Designing a nanobody against a haloarchaeal malyl-CoA lyase

How can a binder cover a surface that mixes oily side chains with charged groups and exposed backbone? Burying the oily parts is generally favorable, but each polar group that loses its water needs a new partner. That is the problem at this site on L-malyl-CoA/beta-methylmalyl-CoA lyase (citE1) from Haloarcula marismortui.

Target sequence: MTRLCRTFQTAPAAIPNDNSAKFLVSGLTSKGFQAPDWLVPDIEDGTAPSMKDEAVDNIIEHIPDHADDFAGDILPRVEWAYDDANARERGIEQVTRLAEAVGEELDGFVFPKVGRLDDVRDAAGVIADAERDAGLPEGTLEMAIILETAPGRSDLREICQYATDSRLSGLVFGPVDYTAELGGRTLDGERPRWDGLLEALSNETSAADIVAIGGPFDQLFHERAGVTYYNAEGYADQVAYEATIGIDGSWSLHPKQTEQANRIHMPTVEEMERDLHKIESFNEAKREGTGAVVVDGQMVDEATYKNFANTVKTVRAIDETHPAQTEAYYDDDLLARARDVELIFG

Starting nanobody (VHH, 125 residues): QVQLVESGGGMVQPGGSLRLSCAASGFTFSSYEMSWVRRAPGKGPEWVSYISHSGGSTSYADSVKGRFTISRDNAKNTLYLQMNSLKPEDTALYYCARGFTVYYRGTYRYGMDVWGQGTQVTVSS

This is the structural model for those sequences.
Amino acid sequence: MTRLCRTFQTAPAAIPNDNSAKFLVSGLTSKGFQAPDWLVPDIEDGTAPSMKDEAVDNIIEHIPDHADDFAGDILPRVEWAYDDANARERGIEQVTRLAEAVGEELDGFVFPKVGRLDDVRDAAGVIADAERDAGLPEGTLEMAIILETAPGRSDLREICQYATDSRLSGLVFGPVDYTAELGGRTLDGERPRWDGLLEALSNETSAADIVAIGGPFDQLFHERAGVTYYNAEGYADQVAYEATIGIDGSWSLHPKQTEQANRIHMPTVEEMERDLHKIESFNEAKREGTGAVVVDGQMVDEATYKNFANTVKTVRAIDETHPAQTEAYYDDDLLARARDVELIFG
Amino acid sequence: QVQLVESGGGMVQPGGSLRLSCAASGFTFSSYEMSWVRRAPGKGPEWVSYISHSGGSTSYADSVKGRFTISRDNAKNTLYLQMNSLKPEDTALYYCARGFTVYYRGTYRYGMDVWGQGTQVTVSS
């Protein structure tokens, strides 16, 4: 894994409240497992139409106060739509203002409702123009897009191939807008699952070595006998499914969801023990001059070694960004082994 | 470890008063909204009262308005429910509950994620 994004937490950048930046600041200041890998200050669907300017103002005001202490990445979601010139114009203005005012503190932008590859190139051009106007080095700001339109889905492969040599670093699934565009619907409480799309997303992003992120889980609460309570199990089930099919990260609507997704996307203690044992056994055999190593009935060669090395690289990436999380999740001895083992093939 | 421990329940005659307490530990108490929920014998849970993280906003079920007062002491990590003018229909197991709010798609959504074992209140004539 070359880009850490277990969690993509959207936080409304303005809400109808005396403290309109409440959730933005909460995202910027979350600690431990509630700290997201990607925080997404949300100007788009997370902020009311009448509050878009206030959302931009809040980002400009609050990011400098917190960015030095925030370990993850910060990528605002701006307005955009492949088929709406007014949304594109507002998005251009938002990127331009944010890059000028806080571009040194931001890591990139998220573009919703992208169309075919040409629209994705247009969005990347907006960021490039804003970098130049703000005096930022070329490539400072990365791009993620939300795959939620029929034209975007049609060009999925081409878009991922474009990412190989561009600022595009991640694709995020937007199930609500995607379902609406296709004319999908809910029957008898059955929501569309889109498993085939998620599998295609995992495949094409893996081929391009960029991140894939699942869609939001908005069944936030159950109501039972007049009492409303958090649907922890439903979210955990969706995140676990995403992890099993190779989706790199999960969309979070709140630090409670972020904590669950961060934990589920950790390599398990069992996976770490297994893969470290195989790496350590192979390294010892190599030092002793033996050519091939069989561990637990399996031949370990360069190709299989790289699979085990990926587990260690993932833990090291998390550990570098969020050492409090790895130190809480793994025993001291296990974590020390992960930190210290030599990765001779990598 | 997140824990909520209720106390102060007991037996009381109609018209009497009780004060319930809830000791919170294992989390930043002042960051969370809190509620009282009750369960009468043979019935499902009923929401009783809510208080915001600062204590500045409160609300009550119609059945208890004017008789019950929710409060919190963030320095002591404690939630309270003062119950006055108690009636036989207030007989229930009373739970302290932690909750939080999400703003999503133009709407505030609130729900509870942790509660304690409860404390029994019995109002008998």

All structures and binding effects here are computed predictions, not experimental observations. Numbering runs sequentially along each chain, with no antibody scheme, and residues belong to the binder unless marked as the target's. Each candidate is made from the incumbent, the best design so far.

1. What does Ser31Gln + His53Glu + Gly99Ala do to binding? The original residues, in CDR1, CDR2 and CDR3 respectively, make no steady target contact.

Result: Predicted binding is essentially unchanged, and the starting design stays. Glu53 forms a salt bridge with target Lys22, while Gln31 and Ala99 find no partner. The bridge may be worth little, or the other mutations may offset it.

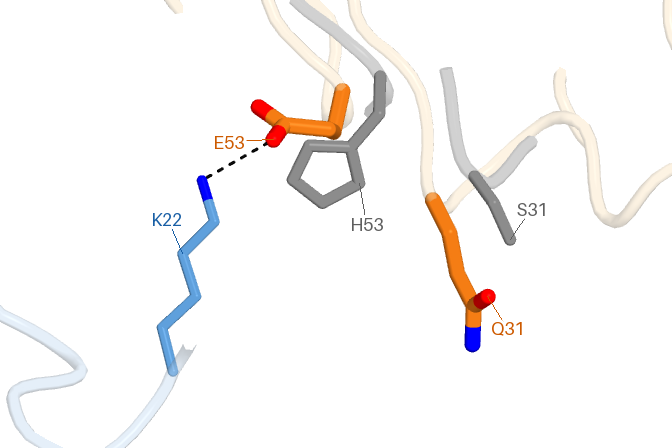
His53Glu and Ser31Gln with target Lys22, showing old side chains in gray, new ones in orange and target residues in blue. Dashes in these pictures mark polar contacts in a single prediction; the text follows the consensus of the predictions, so the two can differ.

2. Is His53Glu + Val102Trp affinity-enhancing, affinity-reducing or neutral? His53 has no steady partner, while Val102 in CDR3 rests against target Leu220 and His254.

Result: Strongly affinity-reducing in the model, so it is dropped. Glu53 pairs with target Lys22 and hydrogen-bonds to target Asn17. Trp102 meets target Phe23, Leu220 and Phe221, but nearby Phe100 loses target Tyr230 and Lys256. The bulky indole may be displacing the loop.

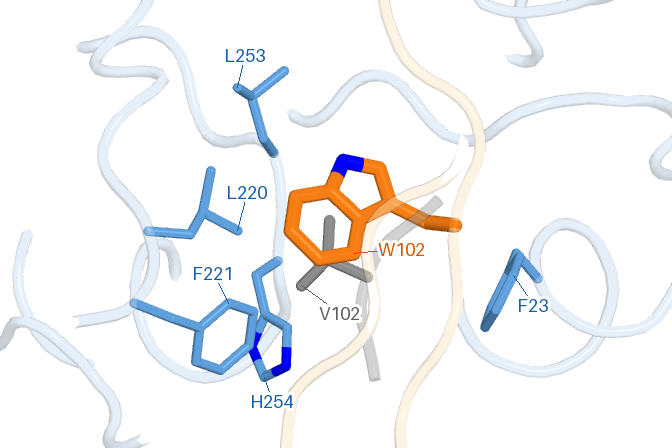
Val102Trp with target Phe23, Leu220, Phe221, Leu253 and His254.

3. Is His53Ser + Ser59Tyr worth pursuing for binding? Neither original CDR2 residue holds a target contact.

Result: Not for binding, which is predicted to stay about level. Neither replacement engages the target, and Met112 loses its contact with target Val227 at no apparent cost.

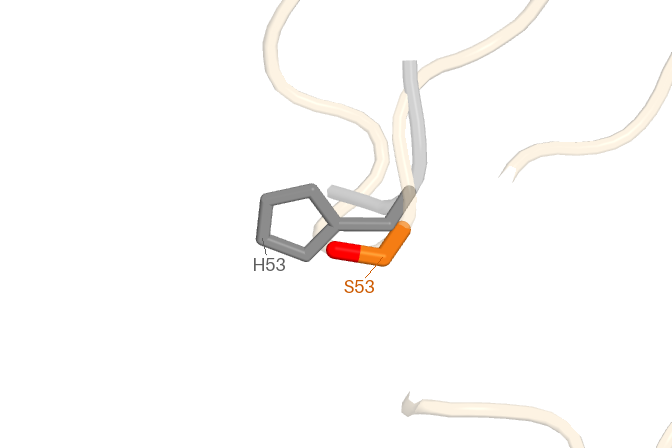
His53Ser, with no target residue near enough to draw.

4. Is His53Glu alone, replacing that unengaged histidine, predicted to strengthen or weaken binding?

Result: Predicted to strengthen it slightly, making this the incumbent. The carboxylate pairs with target Lys22 on a helix, a plausible source of a small gain. Candidate 2 differs only by Val102Trp, which ties its large loss to the tryptophan.

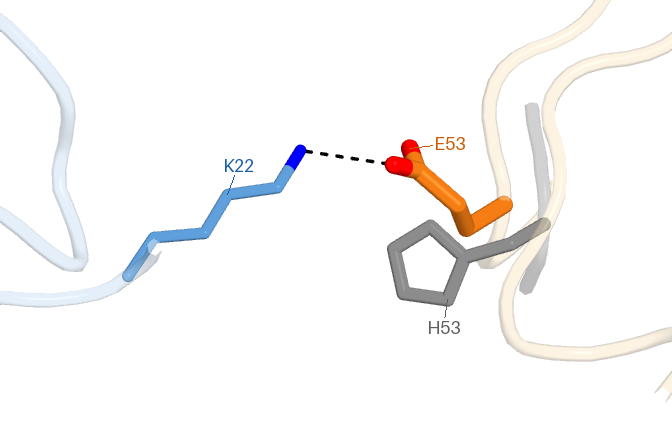
His53Glu with target Lys22.

5. Which word fits the binding of Glu53Ser + Arg109Leu, stronger or weaker? Glu53 pairs with target Lys22. Arg109 in CDR3 lies against target Phe221 and hydrogen-bonds to the backbone of target Asp218.

Result: Slightly weaker, by prediction, so the incumbent stays. Leu109 still touches target Phe221, but the salt bridge and backbone bond disappear. Either loss could matter, even though Tyr104 gains a hydrogen bond to target Asp218.

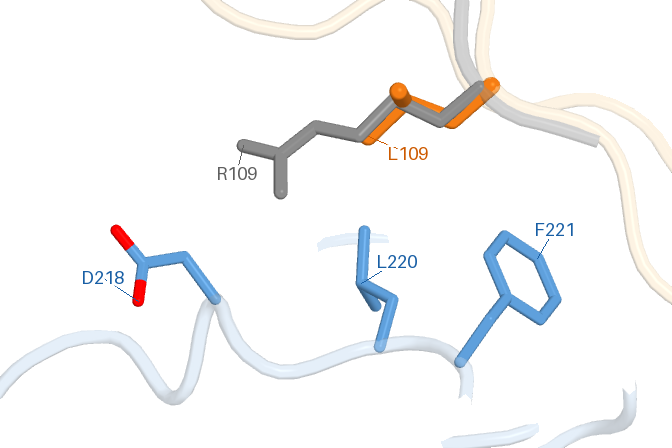
Arg109Leu with target Asp218, Leu220 and Phe221.

6. How does Ser31Gln + Met112Leu affect binding? Ser31 has no steady partner, while Met112 in CDR3 bonds backbone to backbone with target Thr228 and Tyr230.

Result: It leaves modelled binding about the same and is set aside. Gln31 stays unengaged, and Leu112 keeps the hydrogen bonds to the target strand, probably because they involve only main-chain atoms.

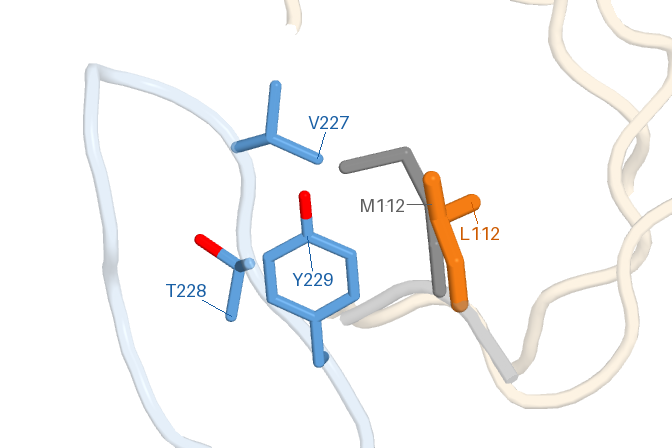
Met112Leu with target Val227, Thr228 and Tyr229.

7. Does Glu33Tyr count as affinity-enhancing, affinity-reducing or neutral? This CDR1 glutamate has no lasting contact with the target.

Result: Affinity-reducing, as computed, so Glu33 stays. Tyr33 finds no partner either, while Asp113 loses target Tyr230 and Met112 regains target Val227. These contacts do not clearly explain the decline.

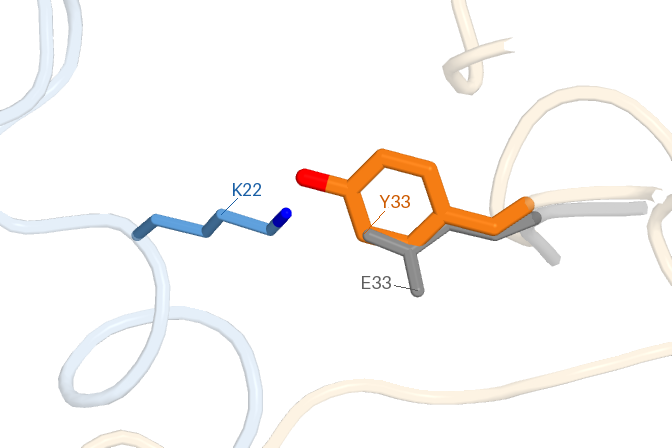
Glu33Tyr with target Lys22.

8. Is Val5Gln + Met11Leu + Ser31Arg worth pursuing? Neither the two framework residues nor Ser31 steadily touches the target.

Result: Not for binding, which is predicted to be much the same, so the incumbent remains. Arg31 hydrogen-bonds to target Ser26, including its backbone, and to target Thr29, while the framework replacements stay unengaged. The new bonds may only repay the cost of shedding water.

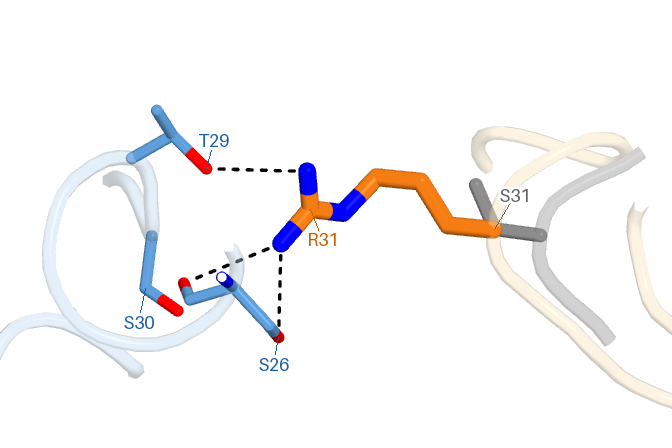
Ser31Arg with target Ser26, Thr29 and Ser30.

9. Is Pro45Arg + Gly106Asn expected to strengthen or weaken binding? Framework Pro45 sits against target Ala225 and Val227, and Gly106 in CDR3 has no steady contact.

Result: Expected to strengthen it, and both mutations join the incumbent. Arg45 only grazes target Ala225, Val227 and Tyr229, and Asn106 brushes target Thr47 and Ala48. Such light contacts do not explain the gain, and neither mutation can be credited alone.

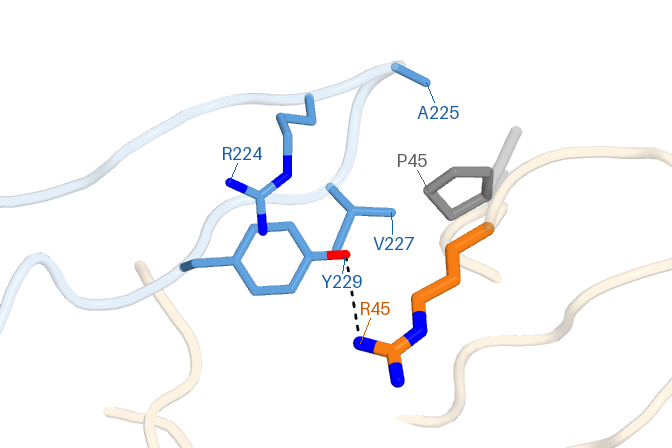
Pro45Arg with target Arg224, Ala225, Val227 and Tyr229.

10. Is binding stronger or weaker with Tyr104Arg? This CDR3 tyrosine leans on target Asp218 and Leu253.

Result: Slightly weaker in the model, so Tyr104 stays. Arg104 keeps target Leu253 and forms a salt bridge with target Asp218. However, Tyr108 loses its packing against target Pro16, and Tyr110 loses a backbone hydrogen bond to target Thr228. The ring may seat the loop better than a flexible cation does.

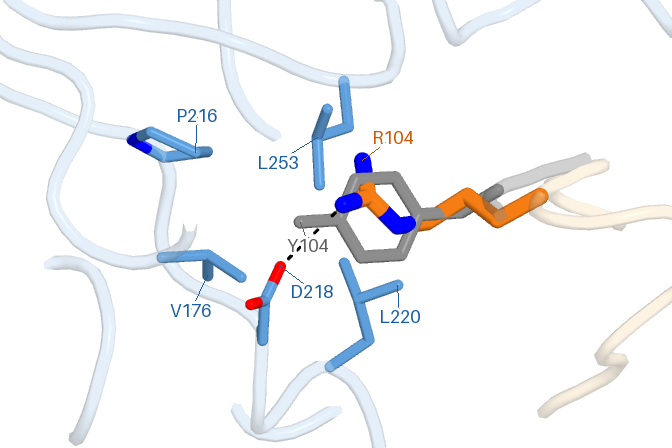
Tyr104Arg with target Val176, Pro216, Asp218, Leu220 and Leu253.

11. What does Arg45Pro + Thr101Tyr + Asn106Gly do to binding? Arg45 and Asn106 make the light contacts seen in candidate 9, and Thr101 in CDR3 skims target Phe23 and His254.

Result: It greatly impairs predicted binding and is dropped. Pro45 rests on target Val227, Tyr101 reaches no more than threonine did, and Gly106 grazes target Asp45. Salt bridges appear from Glu33 to target Lys22 and from Arg105 to target Asp45 and Asp177, without rescuing the design. Undoing candidate 9 probably explains part of the loss, and the larger side chain at 101 may add to it.

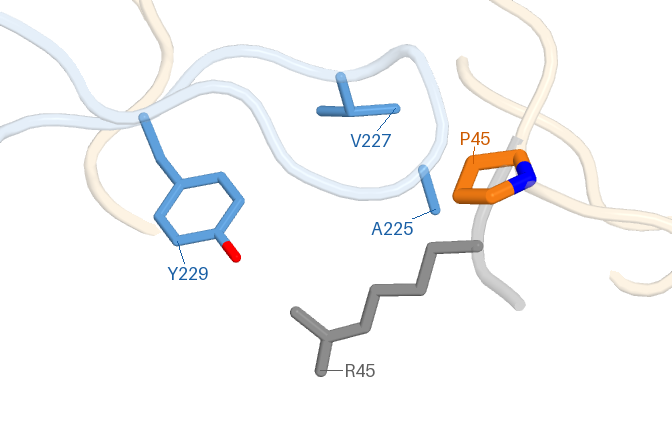
Arg45Pro with target Ala225, Val227 and Tyr229.

12. Is Ser31Gln + Arg45Pro + Asn106Gly affinity-enhancing, affinity-reducing or neutral? Ser31 is unengaged, and the other two touch the target only lightly.

Result: Predicted to be affinity-reducing, so the incumbent holds. Pro45 returns to target Ala225 and Val227, Gln31 and Gly106 lack partners, and Glu33 pairs with target Lys22. Since Ser31Gln also appears in neutral candidates, the two reversions are the likelier cause.

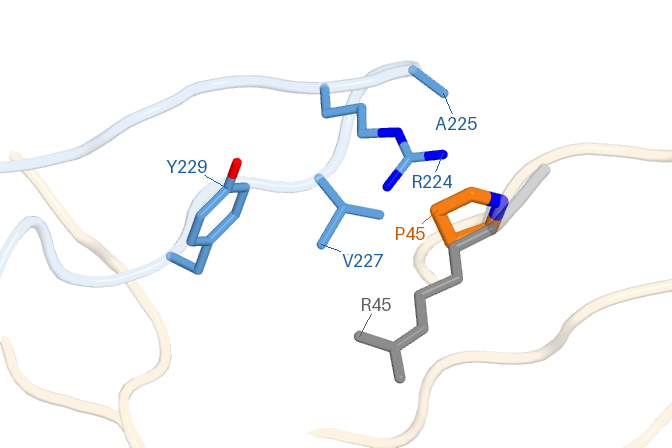
Arg45Pro with target Arg224, Ala225, Val227 and Tyr229.

13. Is Arg45Pro + Tyr103Trp + Asn106Gly worth pursuing? Arg45 and Asn106 make glancing contacts, while Tyr103 in CDR3 nestles among target Pro12, Ile15, Pro16 and Phe23.

Result: No, it is predicted to bind worse. Trp103 keeps those partners and adds a hydrogen bond to the backbone of target Gly46, but Tyr108 loses its packing against target Pro16. Pro45 touches target Val227, and Gly106 is unengaged. The reversions could explain the decline, leaving the tryptophan's effect uncertain.

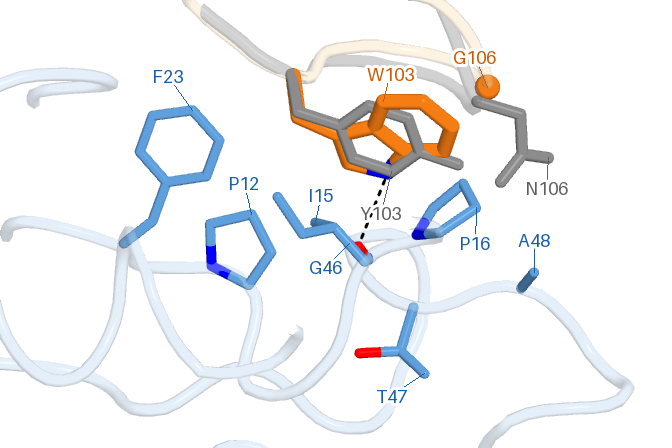
Tyr103Trp and Asn106Gly with target Pro12, Ile15, Pro16, Phe23, Gly46, Thr47 and Ala48.

14. Is Ser31Arg + Tyr32Trp predicted to strengthen or weaken binding? In CDR1, Ser31 has no steady partner and Tyr32 hydrogen-bonds to target Gln34.

Result: Predicted to strengthen it, giving a new incumbent. Arg31 hydrogen-bonds to target Ser26, Thr29 and Ser30. Trp32 trades the tyrosine's bond for packing against target His254 and Lys256. Candidate 8 carries Arg31 without a gain, which suggests that the tryptophan or the combination matters, though neither mutation is tested alone.

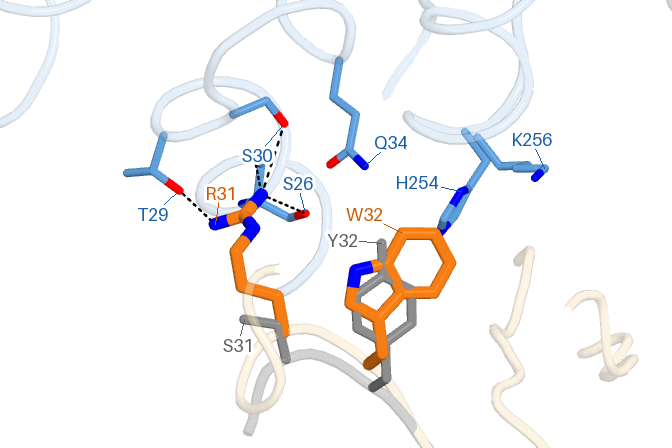
Ser31Arg and Tyr32Trp with target Ser26, Thr29, Ser30, Gln34, His254 and Lys256.

Candidate 14 is the best design overall, carrying Ser31Arg + Tyr32Trp + Pro45Arg + His53Glu + Gly106Asn. Its predicted binding is far better than the starting design's, and its interface is modelled with confidence.

Final sequence: QVQLVESGGGMVQPGGSLRLSCAASGFTFSRWEMSWVRRAPGKGREWVSYISESGGSTSYADSVKGRFTISRDNAKNTLYLQMNSLKPEDTALYYCARGFTVYYRNTYRYGMDVWGQGTQVTVSS

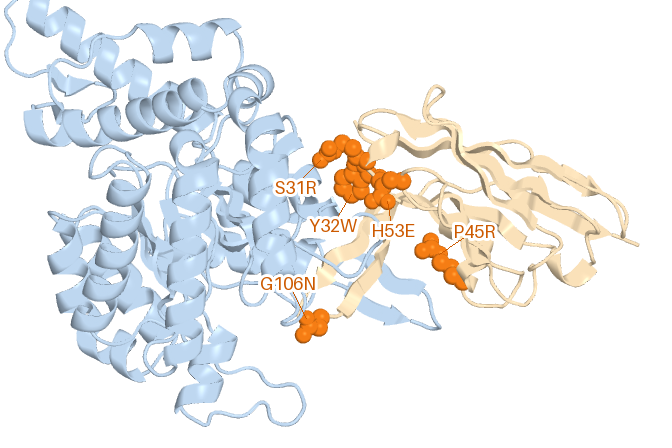
The final complex, with the target in pale blue, the binder in pale orange and side chains that differ from the start as orange spheres.

What does this target want from a binder? The predictions favor an aromatic-rich CDR3. Phe100 covers target Phe221, Tyr230, His254 and Lys256, Tyr103 and Tyr108 share the patch around target Ile15 and Pro16, and Tyr104 meets target Asp218 and Leu253. Among these rings, compact valine suits position 102. Arg109 and the main chain at 112 satisfy target backbone groups, Asp113 pairs with target Lys256, and framework Trp115 covers target Val227 and Tyr229.

Around that core, the predictions slightly favor glutamate at 53, facing target Lys22. They more clearly favor two pairs: hydrogen-bonding Arg31 with aromatic Trp32, and Arg45 with Asn106. They argue against tryptophan at 102, tyrosine at 33 and probably at 101, and, mildly, arginine at 104. An added salt bridge is no guarantee of better predicted binding, especially when existing CDR3 contacts are lost along with it.